# An antibody Fv against a bacterial BMC domain-containing protein

The starting design is an antibody Fv that sits across the beta strands of a bacterial BMC domain-containing protein, reaching a helix near the target's C-terminus and a short loop between strands. All structures and outcomes here come from computation, and none from experiment.

Target sequence: MNEALGMVETYGAVGVVEASDAMVKAADVRLVGKVNVGAGIVTTFVRGDVAAVKAATDAGAAAAQRVGELRSVHVIPRPASEIEKILP

Starting design: VH: QVQLVQSGAEVKKPGSSVKVSCKASGGTLSLYAVHWVRQAPGQGLEWMGGIDPITGTTDYNQRFKGRVTITADESTSTAYMELSSLRSEDTAVYYCARGGEGYELGSVMLYWGQGTLVTVSS VL: DIVMTQTPLSLSVTPGQPASISCRSSQSLLDSDGDTYLHWYLQKPGQSPQLLIYFVSNRASGVPDRFSGSGSGTDFTLKISRVEAEDVGVYYCMQNVQFPFTFGQGTKLEIK

Computed backbone of the complex, before any changes:
């Protein structure tokens, strides 16, 4: 069974650090990677069961938003196997 | 390996629109930024915009004044760029490009399509 | 927009000799994350562009070690220690520290 995948996309390094920290503190998830798409836009990824990932991404989004850095939030409950190519 | 295959050359009249497709094979577009870059004859490269195919989030070069629309279809691993209100100066080769795997390479245009010539003439 | 200015715009080099291309930006390309968002692309005749150097000095996979990049802030250099026939094409610097992403004008490298 594939774990759920959670994503928080931020403007700038401060937002990604704040979001990543909040996500791992809020639920039983693990950080599995981050992606840089330029212009200071970074996405951080977590995995775990669906409920944990949703709770983590909610916390991560709130953390990023407090510093004004949130761009997007997304949860994929059953990610396709090809997504593993961009994660560790 | 990942290949980006673009739709064929087009000849268009001023004022019309063109929609160029970019399909990934041997890989996927999911979770990778897809960019569109054009090159007028004998000229340099110009970034037009990009999209995250999963979230649909787009960023555009404002030089195009809203004439560019970039979309993606995750199920077919295809991205599209539509340029409206075409002018003769829009004659160019249009490239799609995808980010690489991992943190640093994700921000650079690593895989490139073969280019699509769009000719705008009356 | 960040303006990227390359010099020279054209370069004719005897095989085996070094080449150097300058790229200057109108604003710093250093981001708050500590990285400098300056990249180099090569477009060989009749081909799509290909990534050559990323983040100032990192060679892309398959790029020979005769290519090197350096610089900081607003001043950057691409060097080829010994030019070979396969190096002909147009070299572009590019920034993606902010939107819109912008390229230099290109430097055409030829063999004489």
């Amino acid at each position: 069974m594939n774990e759920a995948l959670g994503m928080v996309e931020t403007y700038g390094a401060v937002g990604v650090v704040e979001a990543s920290d909040a996500m791992v503190k809020a639920a039983d998830v693990r950080l599995v990677g981050k992606v840089n798409v330029g212009a200071g836009i970074v996405t951080t990824f977590v995995r775990g069961d669906v409920a944990a990932v949703k709770a983590a991404t909610d916390a991560g989004a709130a953390a990023a938003q407090r510093v004004g850095e949130l761009r997007s939030v997304h949860v994929i409950p059953r990610p396709a196997s090809e997504i593993e190519k961009i994660l560790p | 390996q990942v290949q980006l295959v673009q739709s064929g050359a087009e000849v268009k009249k001023p004022g019309s629109s063109v929609k160029v497709s970019c399909k990934a094979s041997g890989g996927t577009l999911s979770l990778y930024a897809v960019h569109w870059v054009r090159q007028a004859p004998g000229q340099g490269l110009e970034w037009m915009g990009g999209i995250d195919p999963i979230t649909g989030t787009t960023d555009y070069n404002q030089r195009f004044k809203g004439r560019v629309t970039i979309t993606a279809d995750e199920s077919t691993s295809t991205a599209y760029m539509e340029l409206s209100s075409l002018r003769s100066e829009d004659t160019a080769v249009y490239y799609c490009a995808r980010g690489g795997e991992g943190y640093e390479l994700g921000s650079v245009m690593l895989y490139w399509g073969q280019g699509t010539l769009v000719t705008v003439s009356s | 927009d960040i303006v990227m200015t390359q010099t020279p715009l054209s370069l004719s080099v005897t095989p085996g000799q070094p080449a150097s291309i300058s790229c200057r930006s109108s604003q710093s390309l250093l981001d708050s994350d500590g990285d400098t968002y300056l990249h180099w692309y090569l477009q060989k005749p009749g081909q799509s562009p290909q990534l050559l150097i990323y983040f100032v000095s990192n060679r892309a996979s398959g790029v020979p070690d005769r290519f090197s990049g350096s610089g900081s802030g607003t001043d950057f250099t691409l060097k080829i220690s010994r030019v070979e026939a396969e190096d002909v094409g147009v070299y572009y610097c590019m920034q993606n520290v902010q939107f819109p992403f912008t390229f230099g004008q290109g430097t055409k490298l030829e063999i004489k």

Binder residues are marked VH or VL, and unmarked residues belong to the target. Numbering is sequential along each chain.

VH Leu31 rests on a hydrophobic patch of Met7, Phe45, Ile83 and Ile86, and VH Asp59 forms a salt bridge with Arg71. CDR-H3 follows the strand from Lys34 to Val37, while CDR-L3 meets the turn around Ala39. Each step is compared with the reference, the best design so far.

## The heavy-chain loops

Problem: Step 1 changes VH Tyr32, which lies against Ile86, to Leu. Is the variant predicted to outperform the reference?

Solution: No, it is on par, and the reference stays. Leucine only grazes Ile86, and contacts elsewhere with Val37 and Val42 lapse, so the ring appears dispensable here.

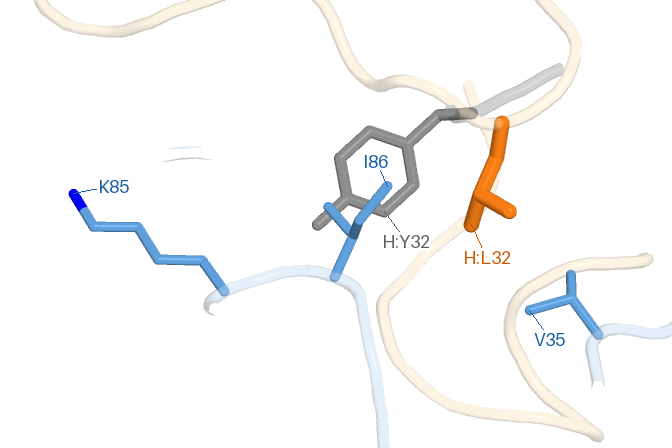
VH Tyr32 to Leu, with the old side chain gray, the new one orange, and target residues Val35, Lys85 and Ile86 blue. In every panel, a dashed line is a polar contact in that particular model; the discussion ignores those that don't recur across predictions.

Problem: VH Thr57 leans on Arg71. Should VH Thr57 to Glu go into affinity maturation?

Solution: It is optional, as predicted binding seems unaffected, and it is not kept. Glutamate adds a salt bridge to Arg71, perhaps worth little because VH Asp59 already supplies one.

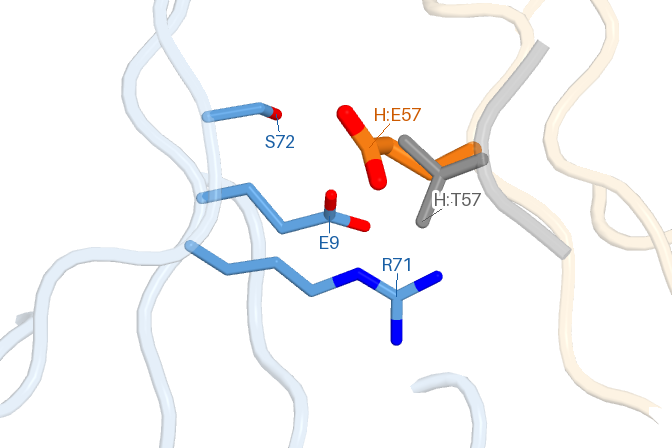
VH Thr57 to Glu beside Glu9, Arg71 and Ser72.

Problem: VH Gly102 brushes Lys34. Is VH Gly102 to Ser a gain, a loss or neutral?

Solution: Neutral in the model, so glycine stays. Serine finds no lasting partner, and VH Tyr103 loses Val42.

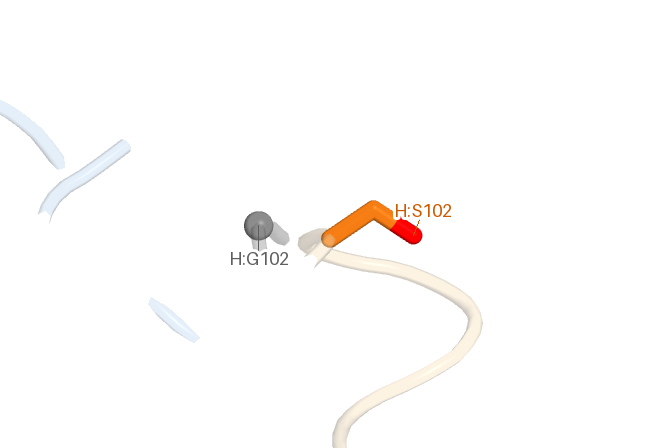
VH Gly102 to Ser, with no target residue near enough to draw.

Problem: VH Ala33 sits against Val37. Does VH Ala33 to Tyr make a stronger binder?

Solution: Yes, it is predicted to be stronger and becomes the reference. Tyrosine keeps the Val37 contact, and VL Tyr37 now reaches Gly38. The ring probably covers the hydrophobic valine more fully than a methyl group can.

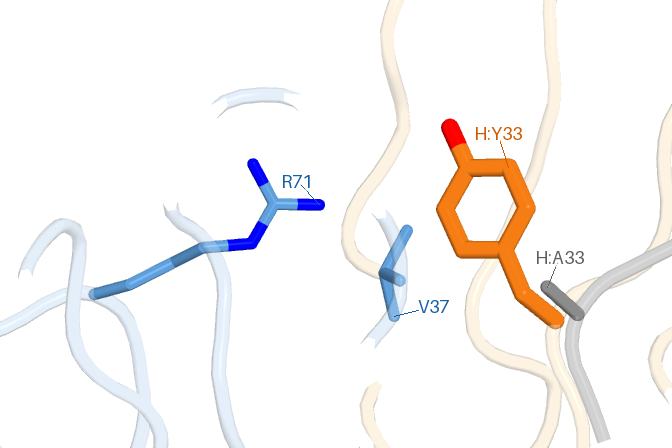
VH Ala33 to Tyr beside Val37 and Arg71.

## The Lys34 to Val37 strand and neighbouring sheet

Problem: Step 5 combines VH Tyr33 to Thr, VH Tyr103 to Leu and VL Tyr37 to Thr. The first tyrosine touches Val37, the second spans Lys34, Val35, Asn36 and Val42, and the third meets Gly38 and hydrogen-bonds to Asn36. Is there any binding penalty?

Solution: Yes, a penalty is predicted, and the set is dropped. VH Thr33 hardly reaches Val37, VH Leu103 holds only Asn36, and VL Thr37 has no stable contact. The lost coverage probably outweighs a new hydrogen bond from VL Asp33 to the Ala13 backbone.

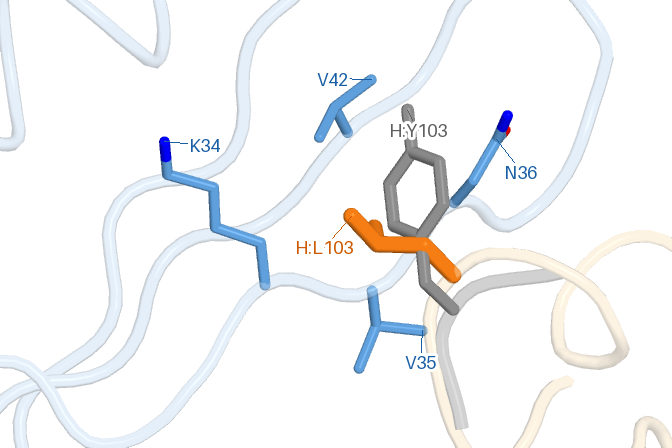
VH Tyr103 to Leu beside Lys34, Val35, Asn36 and Val42.

Problem: Step 6 makes VH Leu31 to Phe, VH Tyr33 to Trp and VL Asn96 to Asp. The old residues meet the hydrophobic patch, Val37 and the Ala39 backbone, respectively. Does this variant outperform the reference?

Solution: No, it is predicted to underperform and is set aside. Those contacts persist, while VH Phe31 adds Leu5 and Ile83 and VH Trp33 adds Arg71. The contacts do not explain the decline.

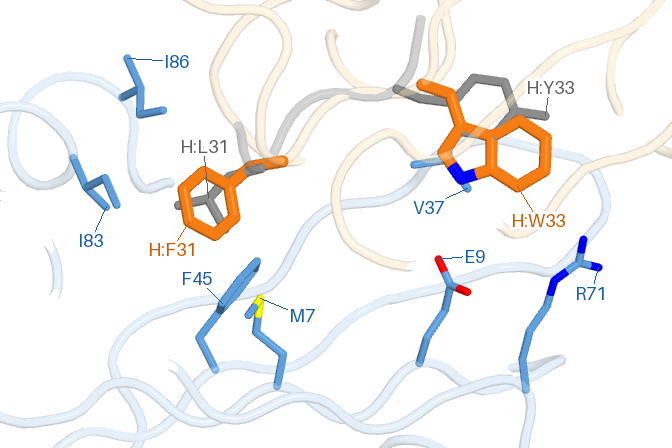
VH Leu31 to Phe and VH Tyr33 to Trp among Met7, Val37, Phe45, Arg71, Ile83 and Ile86.

Problem: VH Tyr103 covers Lys34 through Asn36, plus Val42. Should VH Tyr103 to Gln go forward?

Solution: No, it seems to undermine modelled binding. Glutamine merely skims Lys34, Asn36 and Pro88, and VH Leu31 loses Ile86. A flexible polar side chain is probably a poor substitute for the ring's broad surface.

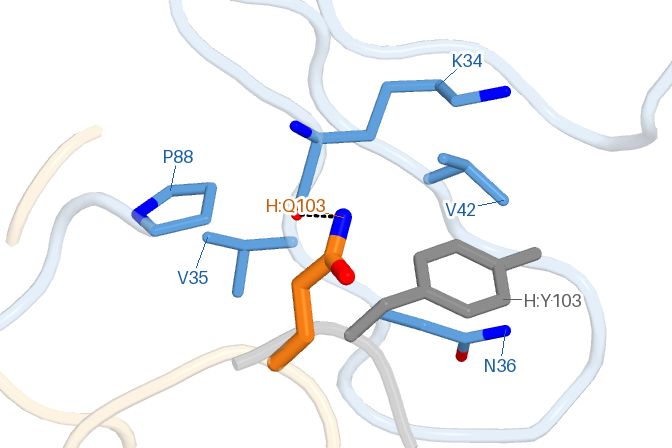
VH Tyr103 to Gln beside Lys34, Val35, Asn36, Val42 and Pro88.

Problem: Step 8 makes VH Ile54 to Tyr, VH Asp59 to Glu and VH Tyr103 to Phe. The isoleucine contacts Met7, His74 and Ile76, the aspartate pairs with Arg71, and the tyrosine covers the strand. Gain, loss or neutral?

Solution: A large predicted loss, so the reference stands. The variant cannot be placed reliably on the target, and no single mutation can be blamed.

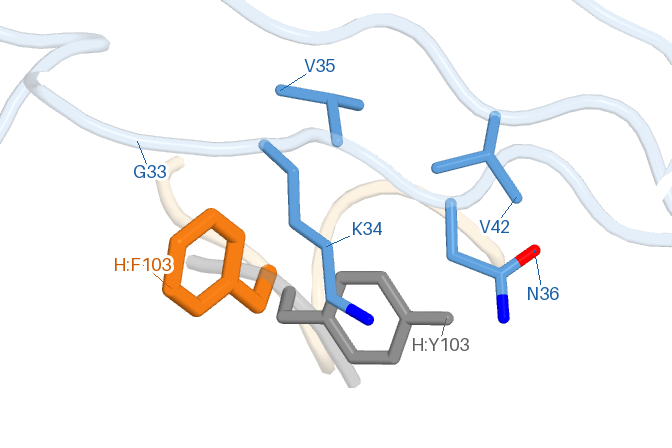
VH Tyr103 to Phe with Gly33 through Asn36 and Val42.

Problem: Step 9 makes VH Asp52 to Arg, VH Thr57 to Ser and VH Tyr103 to Val. The aspartate lies near the similarly charged Glu9, the threonine on Arg71 and the tyrosine along the strand. Is this a stronger binder?

Solution: No, it is predicted to be equivalent and is not kept. VH Arg52 forms a salt bridge with Glu9, but VH Ser57 makes only glancing contacts and VH Val103 retains just Lys34. Better charge pairing may offset poorer packing.

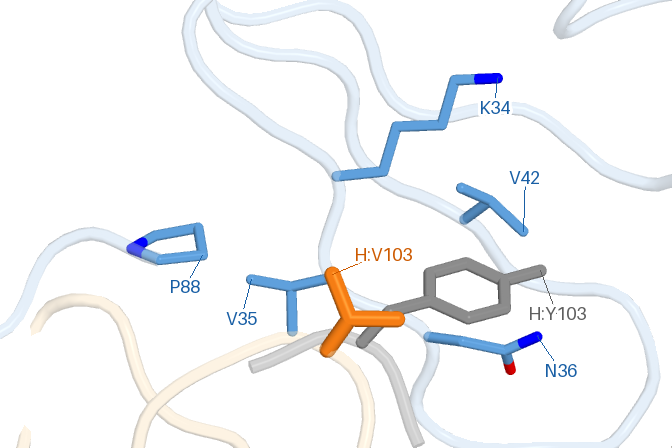
VH Tyr103 to Val beside Lys34, Val35, Asn36, Val42 and Pro88.

## The Phe45 patch and the Ala39 turn

Problem: Step 10 makes VH Asp52 to Trp, VH Glu101 to Phe and VL Phe101 to Tyr. The aspartate is near Glu9, the glutamate has no regular partner, and the phenylalanine touches Gly38 and Ala39. Does binding pay a penalty?

Solution: None; the model gives a large bonus, and this becomes the reference. VH Trp52 covers Val35, Val37 and Phe45, while VH Phe101 meets Val35, Phe45, Ile86 and Leu87. VL Tyr101 adds a hydrogen bond to the Val37 backbone, and VH Thr57 gains one to Glu9. Replacing acids with rings probably buries hydrophobic surface and relieves repulsion, though the credit belongs to the whole set.

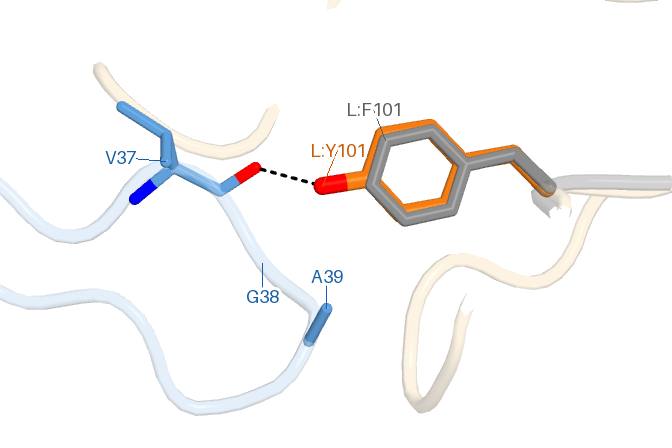
VL Phe101 to Tyr beside Val37, Gly38 and Ala39.

Problem: VL Val97 lightly touches Ala39 and Gly40. Is it fair to say that VL Val97 to Thr outperforms the reference?

Solution: No, computed performance is on par, and valine stays. The similarly shaped threonine makes the same faint contacts.

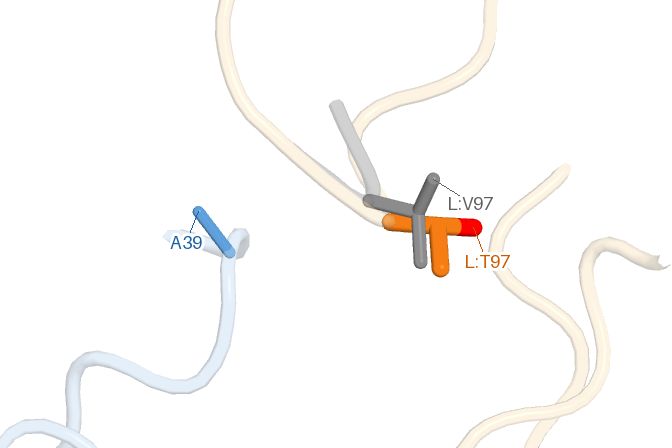
VL Val97 to Thr beside Ala39.

## CDR-H3 and its surroundings

Problem: VH Gly102 now grazes Lys34, Val35 and Asn36. Does VH Gly102 to Phe belong in affinity maturation?

Solution: No, it seems to undermine predicted binding severely. The ring finds no stable contact, and VH Thr57 loses its bond to Glu9. With the rest of the loop unchanged, the bulk may be hard to accommodate.

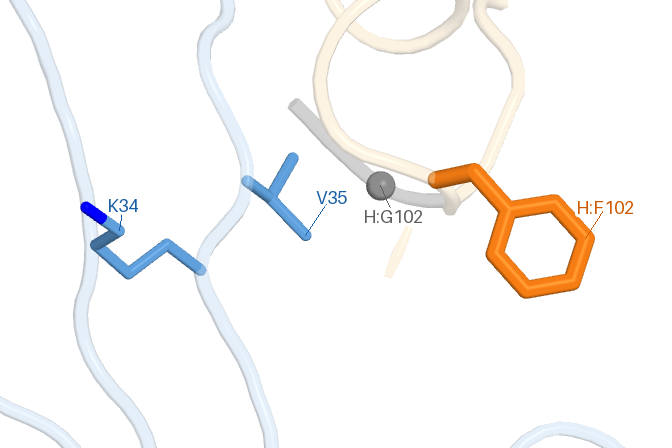
VH Gly102 to Phe beside Lys34 and Val35.

Problem: Step 13 makes VH Phe101 to Trp, VH Ser107 to Leu and VL Tyr101 to Leu. The phenylalanine sits on the Phe45 patch, while the serine and tyrosine bond to the backbones of Asn36 and Val37, respectively. Gain, loss or neutral?

Solution: A predicted loss, and the set is discarded. The binder shifts, with VH Trp101 only brushing Lys85, VL Leu101 disengaged, and VH Leu107 lying along Val37 to Ala39 without the Asn36 bond. Losing these anchors together is the likely cause.

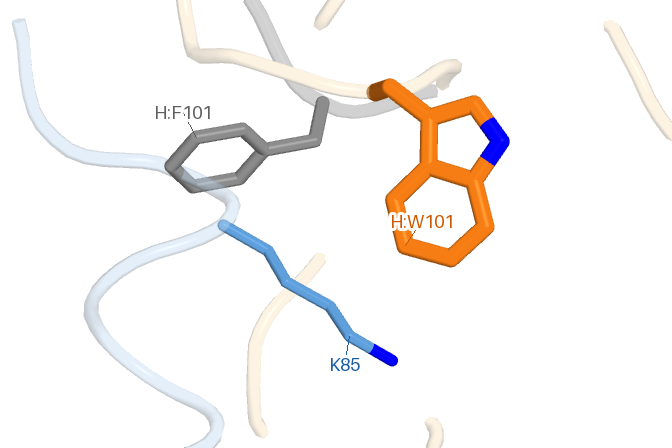
VH Phe101 to Trp near Lys85, with the old binder overlaid on the new pose.

Problem: Step 14 makes VH Gly102 to Phe, VH Gly106 to Pro and VL Ala60 to Tyr. Both glycines skim the strand around Val35, and the alanine has no consistent contact. Is the variant stronger than the reference?

Solution: No, it is modelled as equivalent and is not adopted. This time VH Phe102 reaches Val35, Phe45 and Pro88, and VH Pro106 meets Val35, while VL Tyr60 remains unengaged. VH Tyr103 loses its backbone bond to Lys34. The accompanying mutations may help the ring settle, at the expense of existing contacts.

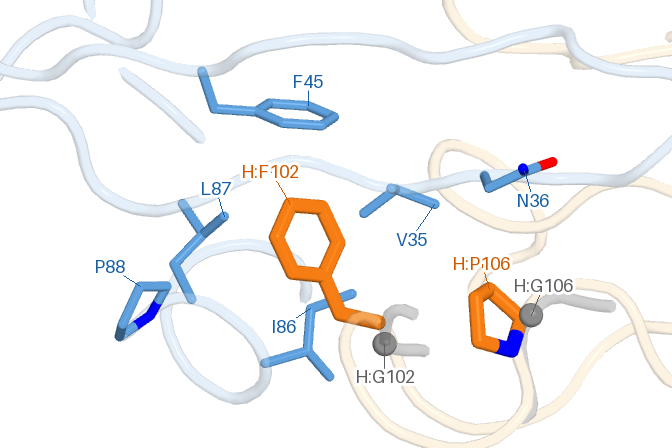
VH Gly102 to Phe and VH Gly106 to Pro near Val35, Phe45 and Pro88, with the old binder overlaid on the new pose.

Problem: VH Ser107 rests on Asn36, and their backbones hydrogen-bond. Is there any penalty from VH Ser107 to Lys?

Solution: Yes, a large predicted one, so serine stays. Lysine keeps those contacts, but VH Trp52 loses Phe45, VH Phe101 loses Ile86, and VL Tyr37 sits less closely on Asn36. The long, charged side chain may unsettle the surrounding packing.

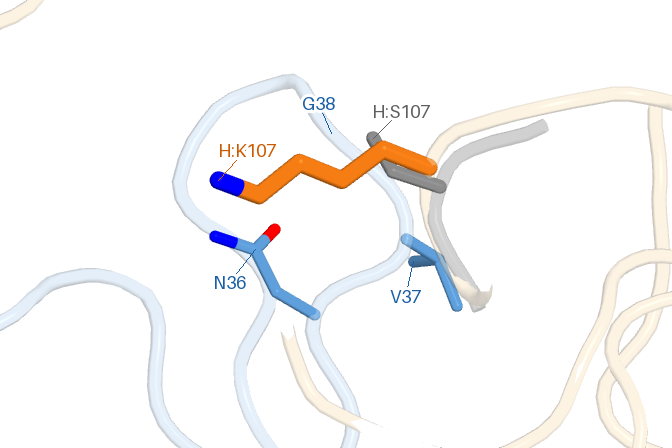
VH Ser107 to Lys beside Asn36, Val37 and Gly38.

Problem: VH Gly106 makes light contact with Val35 through Val37. Does VH Gly106 to Pro alone outperform the reference?

Solution: No, it is predicted to underperform by far and is dropped. Proline meets Val35, but VH Tyr103 loses Val42 and its backbone bond to Lys34. That bond also disappears in step 14, so its loss cannot be the whole explanation. Proline's rigidity probably has a cost that depends on its neighbours.

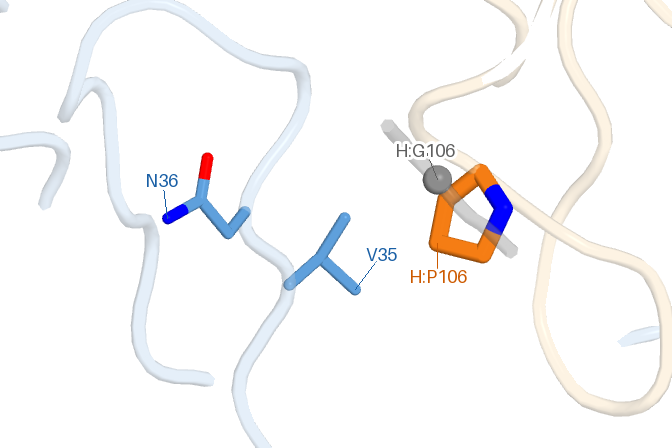
VH Gly106 to Pro beside Val35 and Asn36.

## The whole interface

The best design comes from step 10 and carries VH Ala33 to Tyr, VH Asp52 to Trp, VH Glu101 to Phe and VL Phe101 to Tyr. It is predicted to bind far better than the start, with moderate confidence in the modelled interface.

Final design: VH: QVQLVQSGAEVKKPGSSVKVSCKASGGTLSLYYVHWVRQAPGQGLEWMGGIWPITGTTDYNQRFKGRVTITADESTSTAYMELSSLRSEDTAVYYCARGGFGYELGSVMLYWGQGTLVTVSS VL: DIVMTQTPLSLSVTPGQPASISCRSSQSLLDSDGDTYLHWYLQKPGQSPQLLIYFVSNRASGVPDRFSGSGSGTDFTLKISRVEAEDVGVYYCMQNVQFPYTFGQGTKLEIK

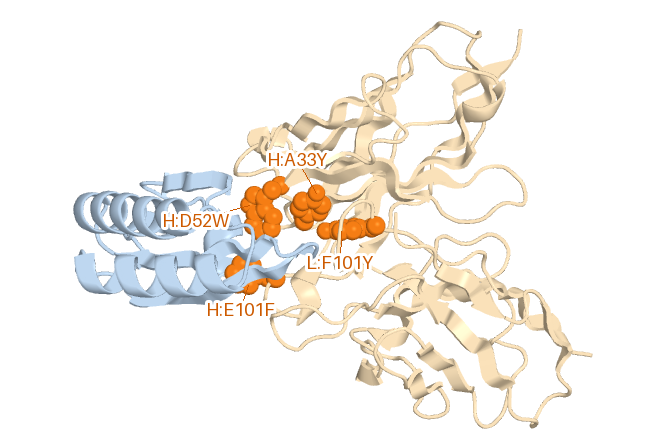
The final complex, with the target pale blue, the binder pale orange and side chains that differ from the start as orange spheres.

The predictions favor aromatic cover for the target's hydrophobic surface: VH Tyr33 on Val37, and VH Trp52 and VH Phe101 over Val35 and Phe45. The latter pair is supported only together with VL Tyr101, whose hydroxyl can bond to the Val37 backbone. Around them, aliphatic VH Leu31 and VH Ile54 cover the helix and sheet, VH Asp59 pairs with Arg71, and VL Tyr37 bonds to Asn36. Along the strand, the models favor a broad ring at VH 103 and a small residue at VH 107, both making backbone hydrogen bonds.

The predictions argue against Gln at VH 103, Lys at VH 107, trimming several contact rings at once, and introducing Phe at VH 102 or Pro at VH 106 alone. Those last mutations are tolerated together in the company of VL Tyr60, so combinations need to be judged in their own right.